# Binder swaps against Gll2289

The target was the Gll2289 protein of the cyanobacterium Gloeobacter, possibly just one domain of it. The site was mostly loops, offering aromatic rings, prolines and several charged side chains to a 69-residue minibinder.

Target sequence: MVALSRRHFVSSSLAGAAALWLPAGARAAACPRTESLTAGPFYRRGAPDSTDLRLSGVAGRELVLDLTVRGQDCKPVFPVLIDLWHADPRGNYDLEGFRFRTRHASDRPGVRLVTFVPGRYPGRTPHLHLTVSAPGHRPLTTQLYFPGAALNERDFLFRPSLLLNLASDIQSAGPLSGSYTFYLQPA

Starting binder: MDSIDIKDELLEVFREKGSPEAMFEYFAEVSGYSENELKVVRERFKELMEEKGDSATEEDLIDFLKEVQ

Computed backbone of the complex, before any changes:
């Protein structure tokens, strides 16, 4: 039903002037584009599909992530494929297995994931790595950051546009609940 | 204990010694990566040196540092 452009905006009566109606930069960009960042060196292909990455026997602060995916037109995008990987609570990556890694397919425009807050390591503030993919859109690889983390302004990869929205004060005890909306570019 | 922005220190090592290898060895010392993480990063550095060698620029090294953090 999304033949909107054919029936509403490109009627036959405008055929002769269509080129004059496409200004440079063409589309009214309705929503911002999410900034991309490097995948870093620790991505591992083949992570199992899981929405709960917590491990028994690992001391960590629980993190609930509500991730939403939209297009440049601000509309929900689905199905989506979300790759997430991050350091464990001590700041170490699992390079032999798939702890704190998932490649999750969702038939909704988003996902709820549960994990532990990643630890920092020298040179890097706590962060999450993600790749978000969807049919008809360019894959987006980026990182998400924690508002209030003391080292954000010292991390040369940090971008303020990539801060999670936290539901509770990061100084509060207990689980964190964060959200973020990705805006994908059309292919 | 506070995060150290080591990028400028690393580039200073490169400028002073004229050596990407000297910069990398300092990075390996101060990065805090585990032994296994350093193996991964060292392989990426070897690839950079095979591609660029003595032709590596400061921009190449900055790009490398972004890719391994």
């Amino acid at each position: 039903m999304v033949a909107l452009s054919r029936r509403h905006f490109v009627s036959s009566s405008l055929a002769g002037a269509a080129a004059l109606w496409l200004p440079a930069g063409a589309r009214a960009a309705a929503c911002p584009r999410t900034e991309s960042l490097t995948a870093g060196p620790f991505y591992r292909r083949g992570a199992p599909d899981s929405t709960d990455l917590r491990l028994s026997g690992v001391a960590g602060r629980e993190l609930v992530l509500d991730l939403t995916v939209r297009g440049q037109d601000c509309k929900p995008v689905f199905p989506v494929l979300i790759d997430l990987w991050h350091a464990d609570p001590r700041g170490n990556y699992d390079l032999e297995g798939f702890r704190f890694r998932t490649r999750h397919a969702s038939d909704r425009p988003g996902v709820r994931l549960v994990t532990f807050v990643p630890g920092r390591y020298p040179g890097r503030t706590p962060h999450l790595h993600l790749t978000v993919s969807a049919p008809g859109h360019r894959p987006l690889t980026t990182q998400l950051y924690f508002p209030g983390a003391a080292l954000n302004e010292r991390d040369f990869l940090f971008r303020p546009s990539l801060l999670l929205n936290l539901a509770s004060d990061i100084q509060s005890a207990g689980p964190l609940s964060g959200s973020y909306t990705f805006y994908l570019q059309p292919a | 204990m506070d995060s150290i922005d080591i990028k400028d220190e690393l580039l200073e090592v490169f400028r002073e010694k004229g050596s990407p290898e000297a910069m990398f060895e300092y990075f390996a010392e101060v990065s805090g990566y585990s032994e296994n993480e350093l193996k991964v990063v060292r392989e990426r550095f070897k690839e950079l040196m095979e591609e660029k060698g003595d032709s590596a620029t400061e921009e190449d090294l900055i790009d490398f540092l972004k890719e391994v953090q």

All structures and binding effects here were computed, and none was measured experimentally. Each variant was built from the working design, the best so far, and compared with it.

## E67H and Q69D

Binder E67, in helix 4, grazed target T38, G40 and P41. The terminal Q69 lay against target R124 and made backbone hydrogen bonds to it and Y121. Given both swaps, the binder was predicted to bind far worse. It had no reliable pose, and neither swap could be blamed individually.

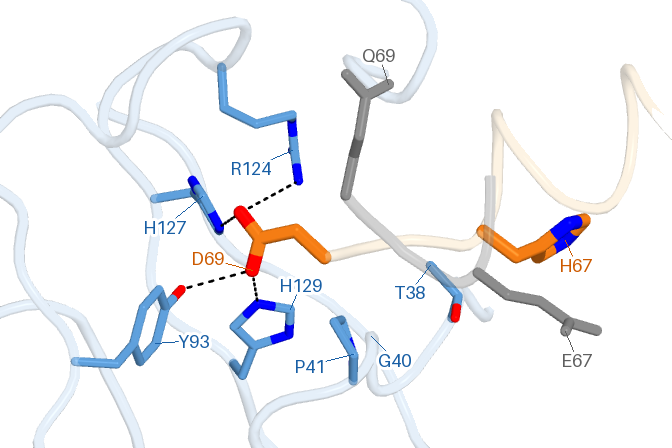
Q69D and E67H near target T38, G40, P41 and R124, with old side chains gray, new ones orange and target residues blue. The close-ups each come from a single predicted structure, whose polar contacts are dashed; the text follows the consensus of the predictions, so the two can differ.

## S31A and S34T

Binder S31, in helix 2, brushed target P122, while the loop residue S34 had no steady contact. With these swaps present, the predicted hold loosened sharply. The binder could not be placed with confidence, which such sparse contacts did not explain.

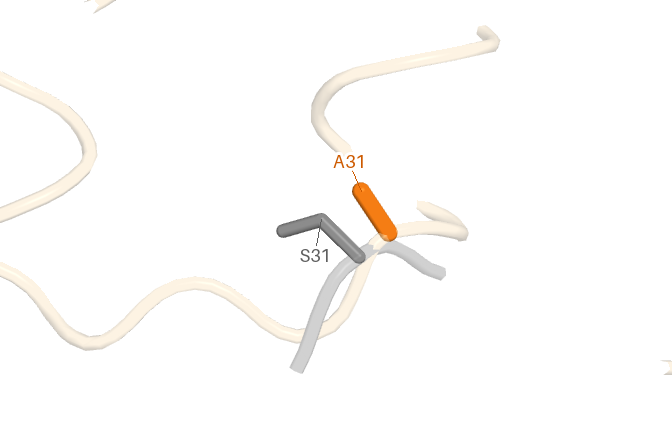
S31A, with no target residue close enough to be drawn.

## Q69F

This swap replaced the terminal glutamine beside target Y121 and R124. In predicted binding, the variant was greatly improved, and it became the working design. F69 kept the backbone bond to R124 and nestled against target G123, R124 and F156. Elsewhere, binder D2 gained a salt bridge to target R154, and binder K66 a backbone bond to T38. The ring probably covered nonpolar surface that glutamine had used poorly.

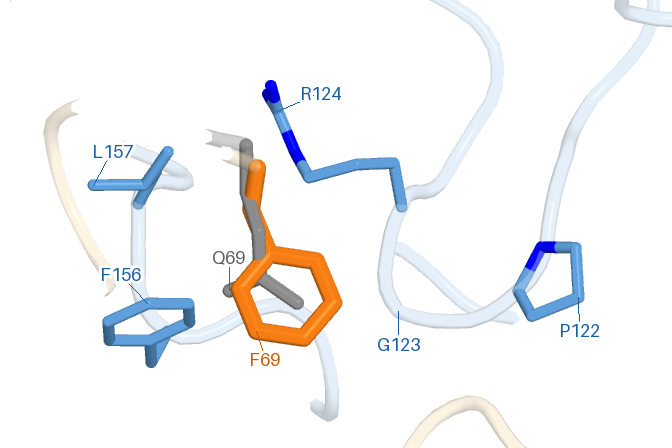
Q69F among target G123, R124 and F156.

## N36K and E37D

In helix 3, binder N36 skimmed target L95 and E96, while E37 touched F42 and L95 and hydrogen-bonded to the Y93 backbone. With both swaps, the target was expected to find the binder a tighter partner, and both were carried forward. K36 rested on L95, and D37 stayed against F42 but bonded to Y121. The shorter acid may have suited Y121 while lysine's carbon chain covered L95, though neither swap was tested alone.

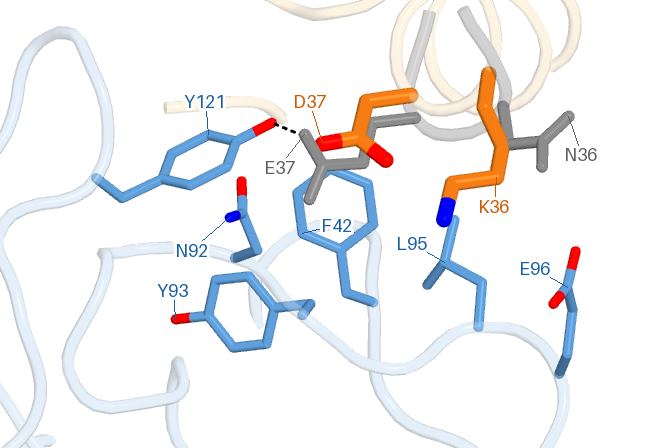
E37D and N36K near target F42, Y93, L95, E96 and Y121.

## Y33W and K66R

Binder Y33, in a loop, leaned on target Y121 and P122. K66, in helix 4, met target F156 and L157 and made its backbone bond to T38. When these swaps entered the working design, modelled binding was severely weakened. No dependable pose emerged, and either larger side chain might have crowded the interface.

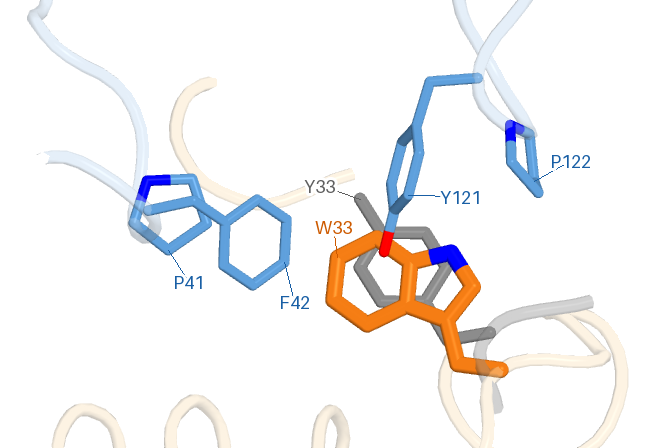
Y33W near target Y121 and P122, with the variant laid onto the earlier design's pose.

## F69M

Binder F69 touched target G123 and F156, with its backbone bonded to R124. Given methionine, the binder was predicted to bind much worse. M69 kept those contacts, although binder K66 came near the like-charged target R159. A flexible chain may have filled the spot less well than a flat ring.

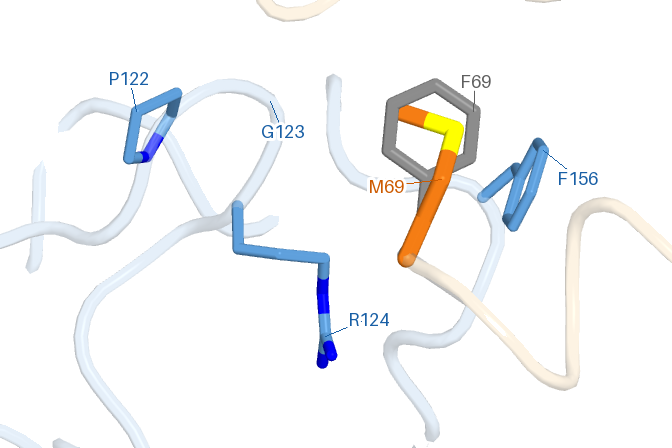
F69M beside target G123, R124 and F156.

## D2N and K66Y

In this comparison, binder D2 formed a salt bridge with target R120, and K66 contacted T38, F156 and L157. With both swaps, the predicted hold stayed about the same, and neither was kept. N2 lay against target R154, while Y66 retained lysine's partners and added L37. The new contacts may have offset the lost salt bridge.

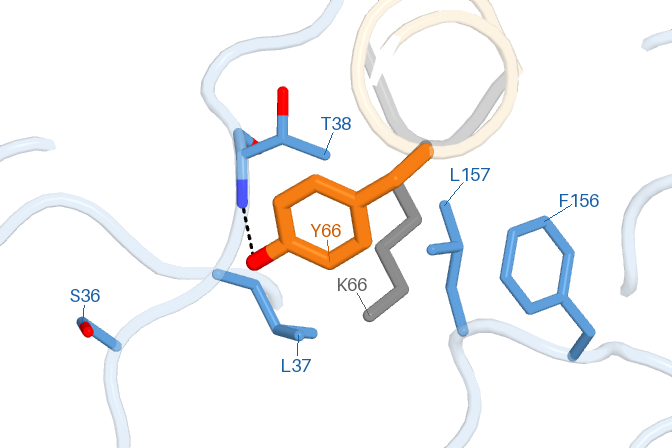
K66Y near target L37, T38, F156 and L157.

## Y33L and R44K

Binder Y33 sat against target Y121 and P122, and R44, in helix 3, against P41. The variant's computed binding was heavily impaired, with no trustworthy pose. Both position 33 variants had now fared poorly, hinting that tyrosine fitted particularly well, but each carried a second swap.

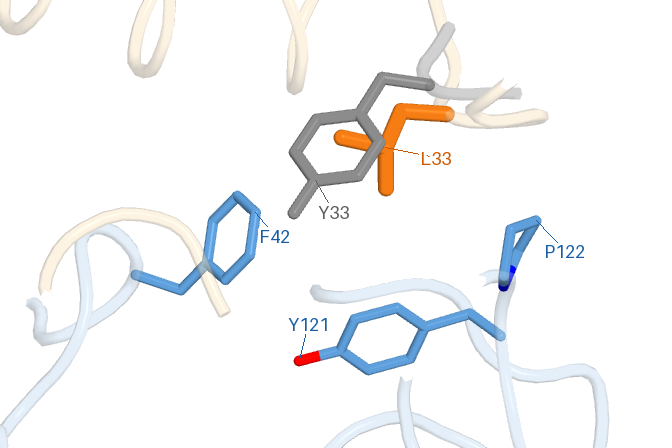
Y33L beside target F42, Y121 and P122.

## E67W

Binder E67 here rested against target T38. With tryptophan in its place, the target was expected to find the binder a far looser partner. Its placement became uncertain. This edge of the interface may have favored the exposed acid over a ring.

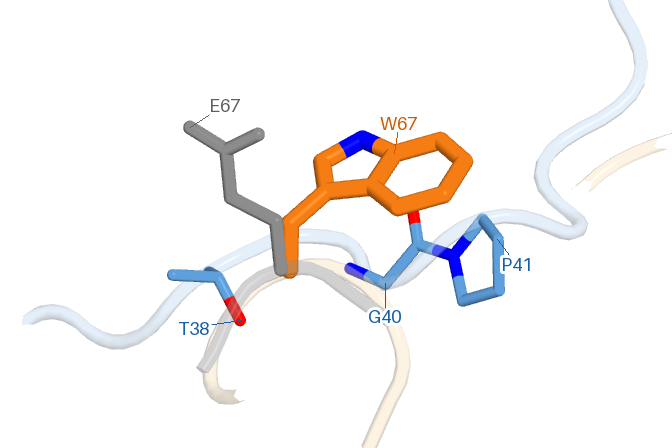
E67W near target T38, G40 and P41, with the variant laid onto the earlier design's pose.

## I4K and L10A

In helix 1, binder I4 touched target G123, R124, L151, R154 and D155, while L10 had no steady contact. When both swaps were introduced, predicted binding improved, and this variant became the working design. K4 hydrogen-bonded to the target's E153 backbone, paired backbones with R154, and lay along R154, D155 and F156. Binder S3 gained a backbone bond to target G123, and A10 stayed off the target. Lysine's reach and polar tip plausibly suited this stretch, but an indirect effect of L10A remained possible.

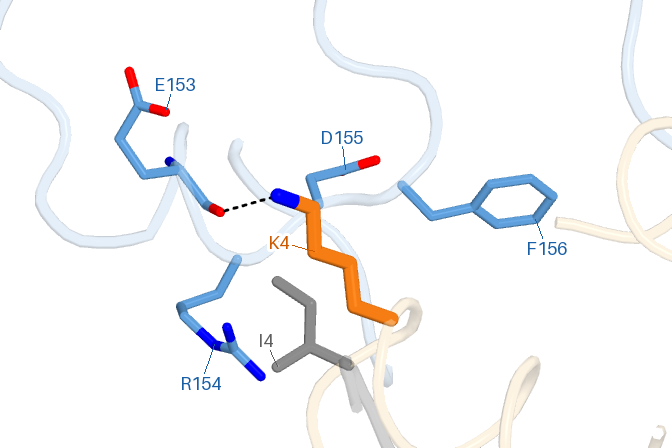
I4K beside target E153, R154, D155 and F156, with the old binder laid onto the new pose.

## V41E

Binder V41, in helix 3, pressed against target P41. Given glutamate, the binder was predicted to bind far worse, and no convincing pose was found. A charge beside the nonpolar proline was probably costly, since it would shed water without gaining a partner.

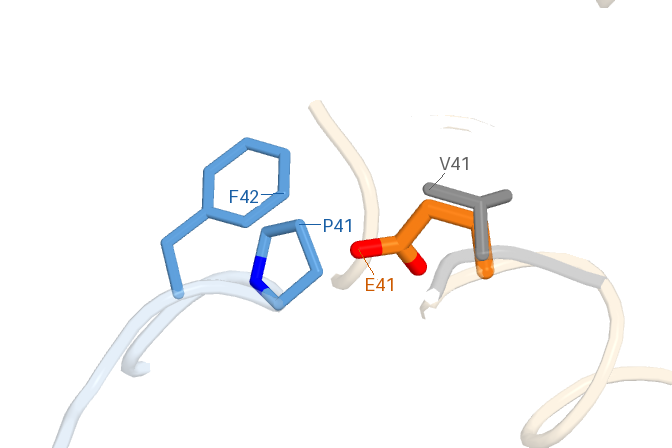
V41E near target P41 and F42, with the variant laid onto the earlier design's pose.

## D2E and E67L

Binder D2 lay against target R154 and formed a salt bridge with it, while E67 grazed T38, G40 and P41. With these swaps, the modelled hold loosened greatly. E2 bridged to target R120 instead and touched L151 and R154, and L67 made the same light contacts as before. The contacts gave no clear cause, though every variant lacking the acid at 67 had fared poorly.

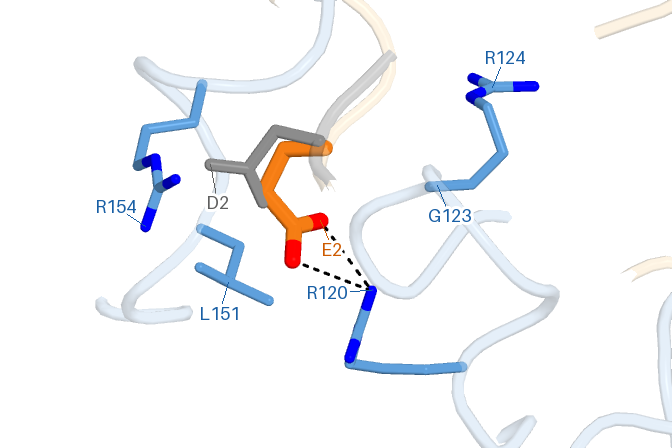
D2E among target R120, L151 and R154.

## S3Q and F69W

Binder S3, in helix 1, sat against target G123 and hydrogen-bonded to the backbones of G123 and F156. F69 contacted target R124 and F156. In predicted binding, the variant was badly impaired and lacked a reliable pose. Two enlarged side chains may have crowded the same patch.

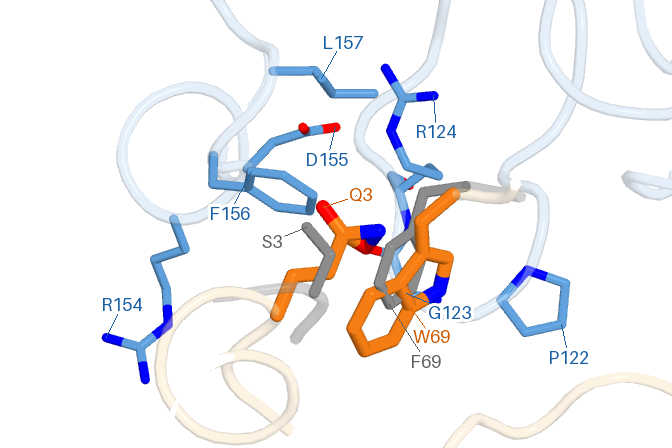
S3Q and F69W around target G123, R124 and F156.

## K4I and D37E

These swaps restored two starting residues. Binder K4 had contacted target E153 through F156, and D37 had touched F42 and bonded to Y121. With both reversed, the target was expected to find the binder a looser partner. I4 lacked the bond to E153, and E37 traded Y121 for the Y93 backbone. This suggested that at least one of K4 and D37 had helped, without showing which.

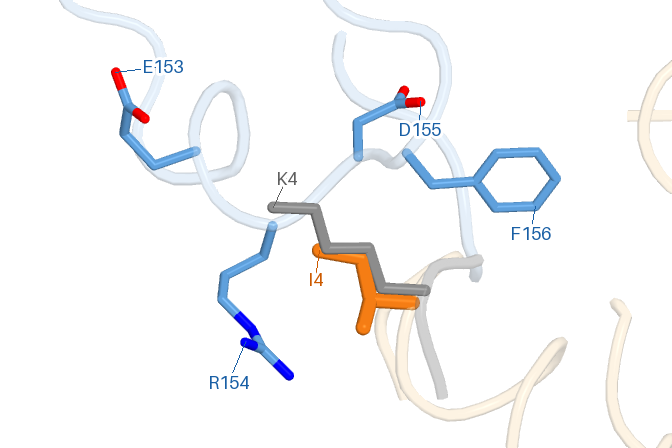
K4I beside target E153, R154, D155 and F156.

## F69Y

Binder F69 lay against target R124 and F156. When tyrosine was introduced, computed binding was greatly weakened, and the pose became unreliable. The only addition was a hydroxyl, so the spot may have lacked room or a polar partner for it.

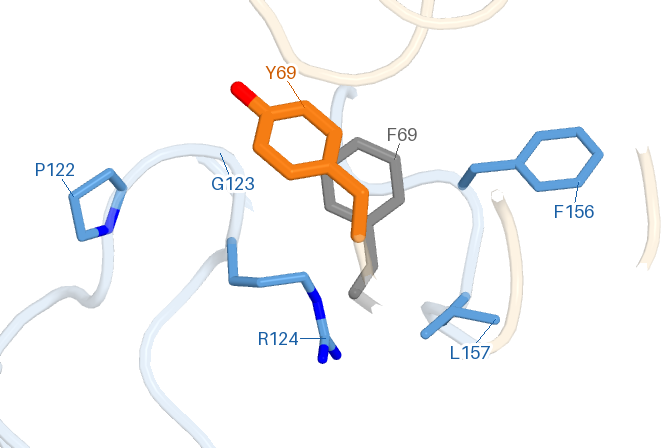
F69Y near target G123, R124 and F156.

## F69W

This time, binder F69 alone was swapped for tryptophan beside target R124 and F156. The binder was predicted to bind much worse. W69 kept the same contacts, while binder K66 lost its backbone bond to target T38. The larger ring perhaps shifted helix 4, though the contacts explained little of so large a drop.

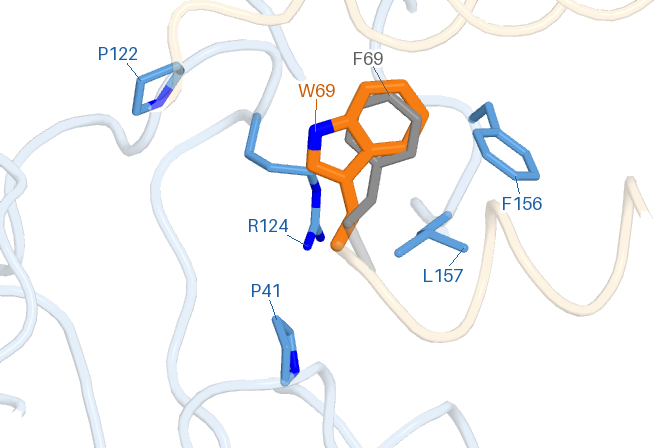
F69W near target P122, R124 and F156.

## S3M and F69I

Binder S3 was bonded to the target backbone at G123 and F156, and F69 rested on R124 and F156. With both swaps, the predicted hold loosened sharply. M3 touched G123 and F156 without those bonds, and I69 kept F156 but only a backbone bond to R124. Binder D2 and K4 also lost their polar links to target R154 and E153. Disruption of this network probably contributed, although neither swap was isolated.

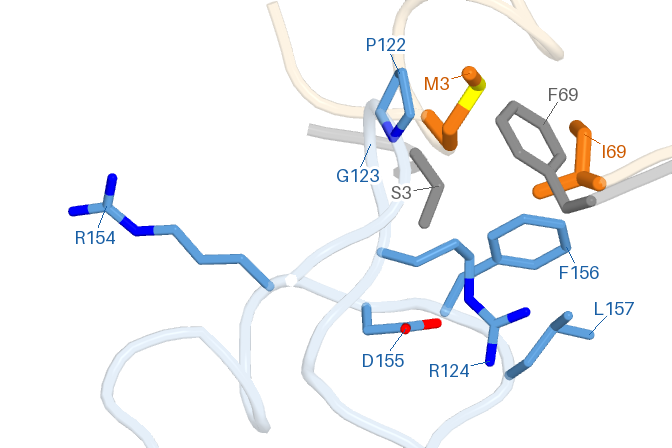
S3M and F69I near target G123, R124, R154 and F156.

## The overall best design

The best design carried I4K, L10A, N36K, E37D and Q69F. It was predicted to bind far better than the start, with a confidently modelled interface.

Final binder: MDSKDIKDEALEVFREKGSPEAMFEYFAEVSGYSEKDLKVVRERFKELMEEKGDSATEEDLIDFLKEVF

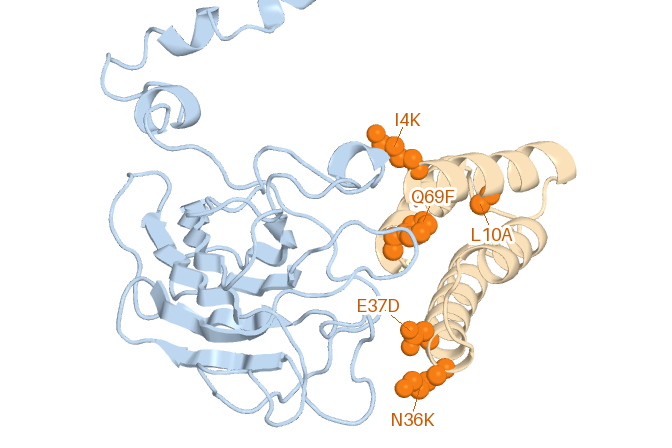
The whole final complex, with the target pale blue, the binder pale orange and side chains that differ from the start as orange spheres.

## What the target wanted

Most clearly, the predictions favored phenylalanine at binder position 69, against target R124 and F156. Glutamine, methionine, tyrosine and tryptophan each did far worse there.

At the binder's N terminus, they favored a polar network: acids at 2 and 5 for target R154, a small hydrogen-bonding serine at 3 for the G123 and F156 backbones, and lysine at 4 reaching E153. Binder K7 and K66 also covered target F156, and tyrosine at 66 was tolerated alongside D2N.

Across the site, the favored design placed Y33 on target Y121 and P122, K36 on L95, the short acid D37 at Y121, and nonpolar V40 and V41 over the P41 and F42 patch, with R44 bonded to the G40 backbone. These preferences, like those at the N terminus, came mostly from paired swaps or modelled contacts alone.

The predictions argued against an acid at 41 and tryptophan at 67. Less firmly, they disfavored other replacements of E67, longer side chains at 3 and replacing Y33.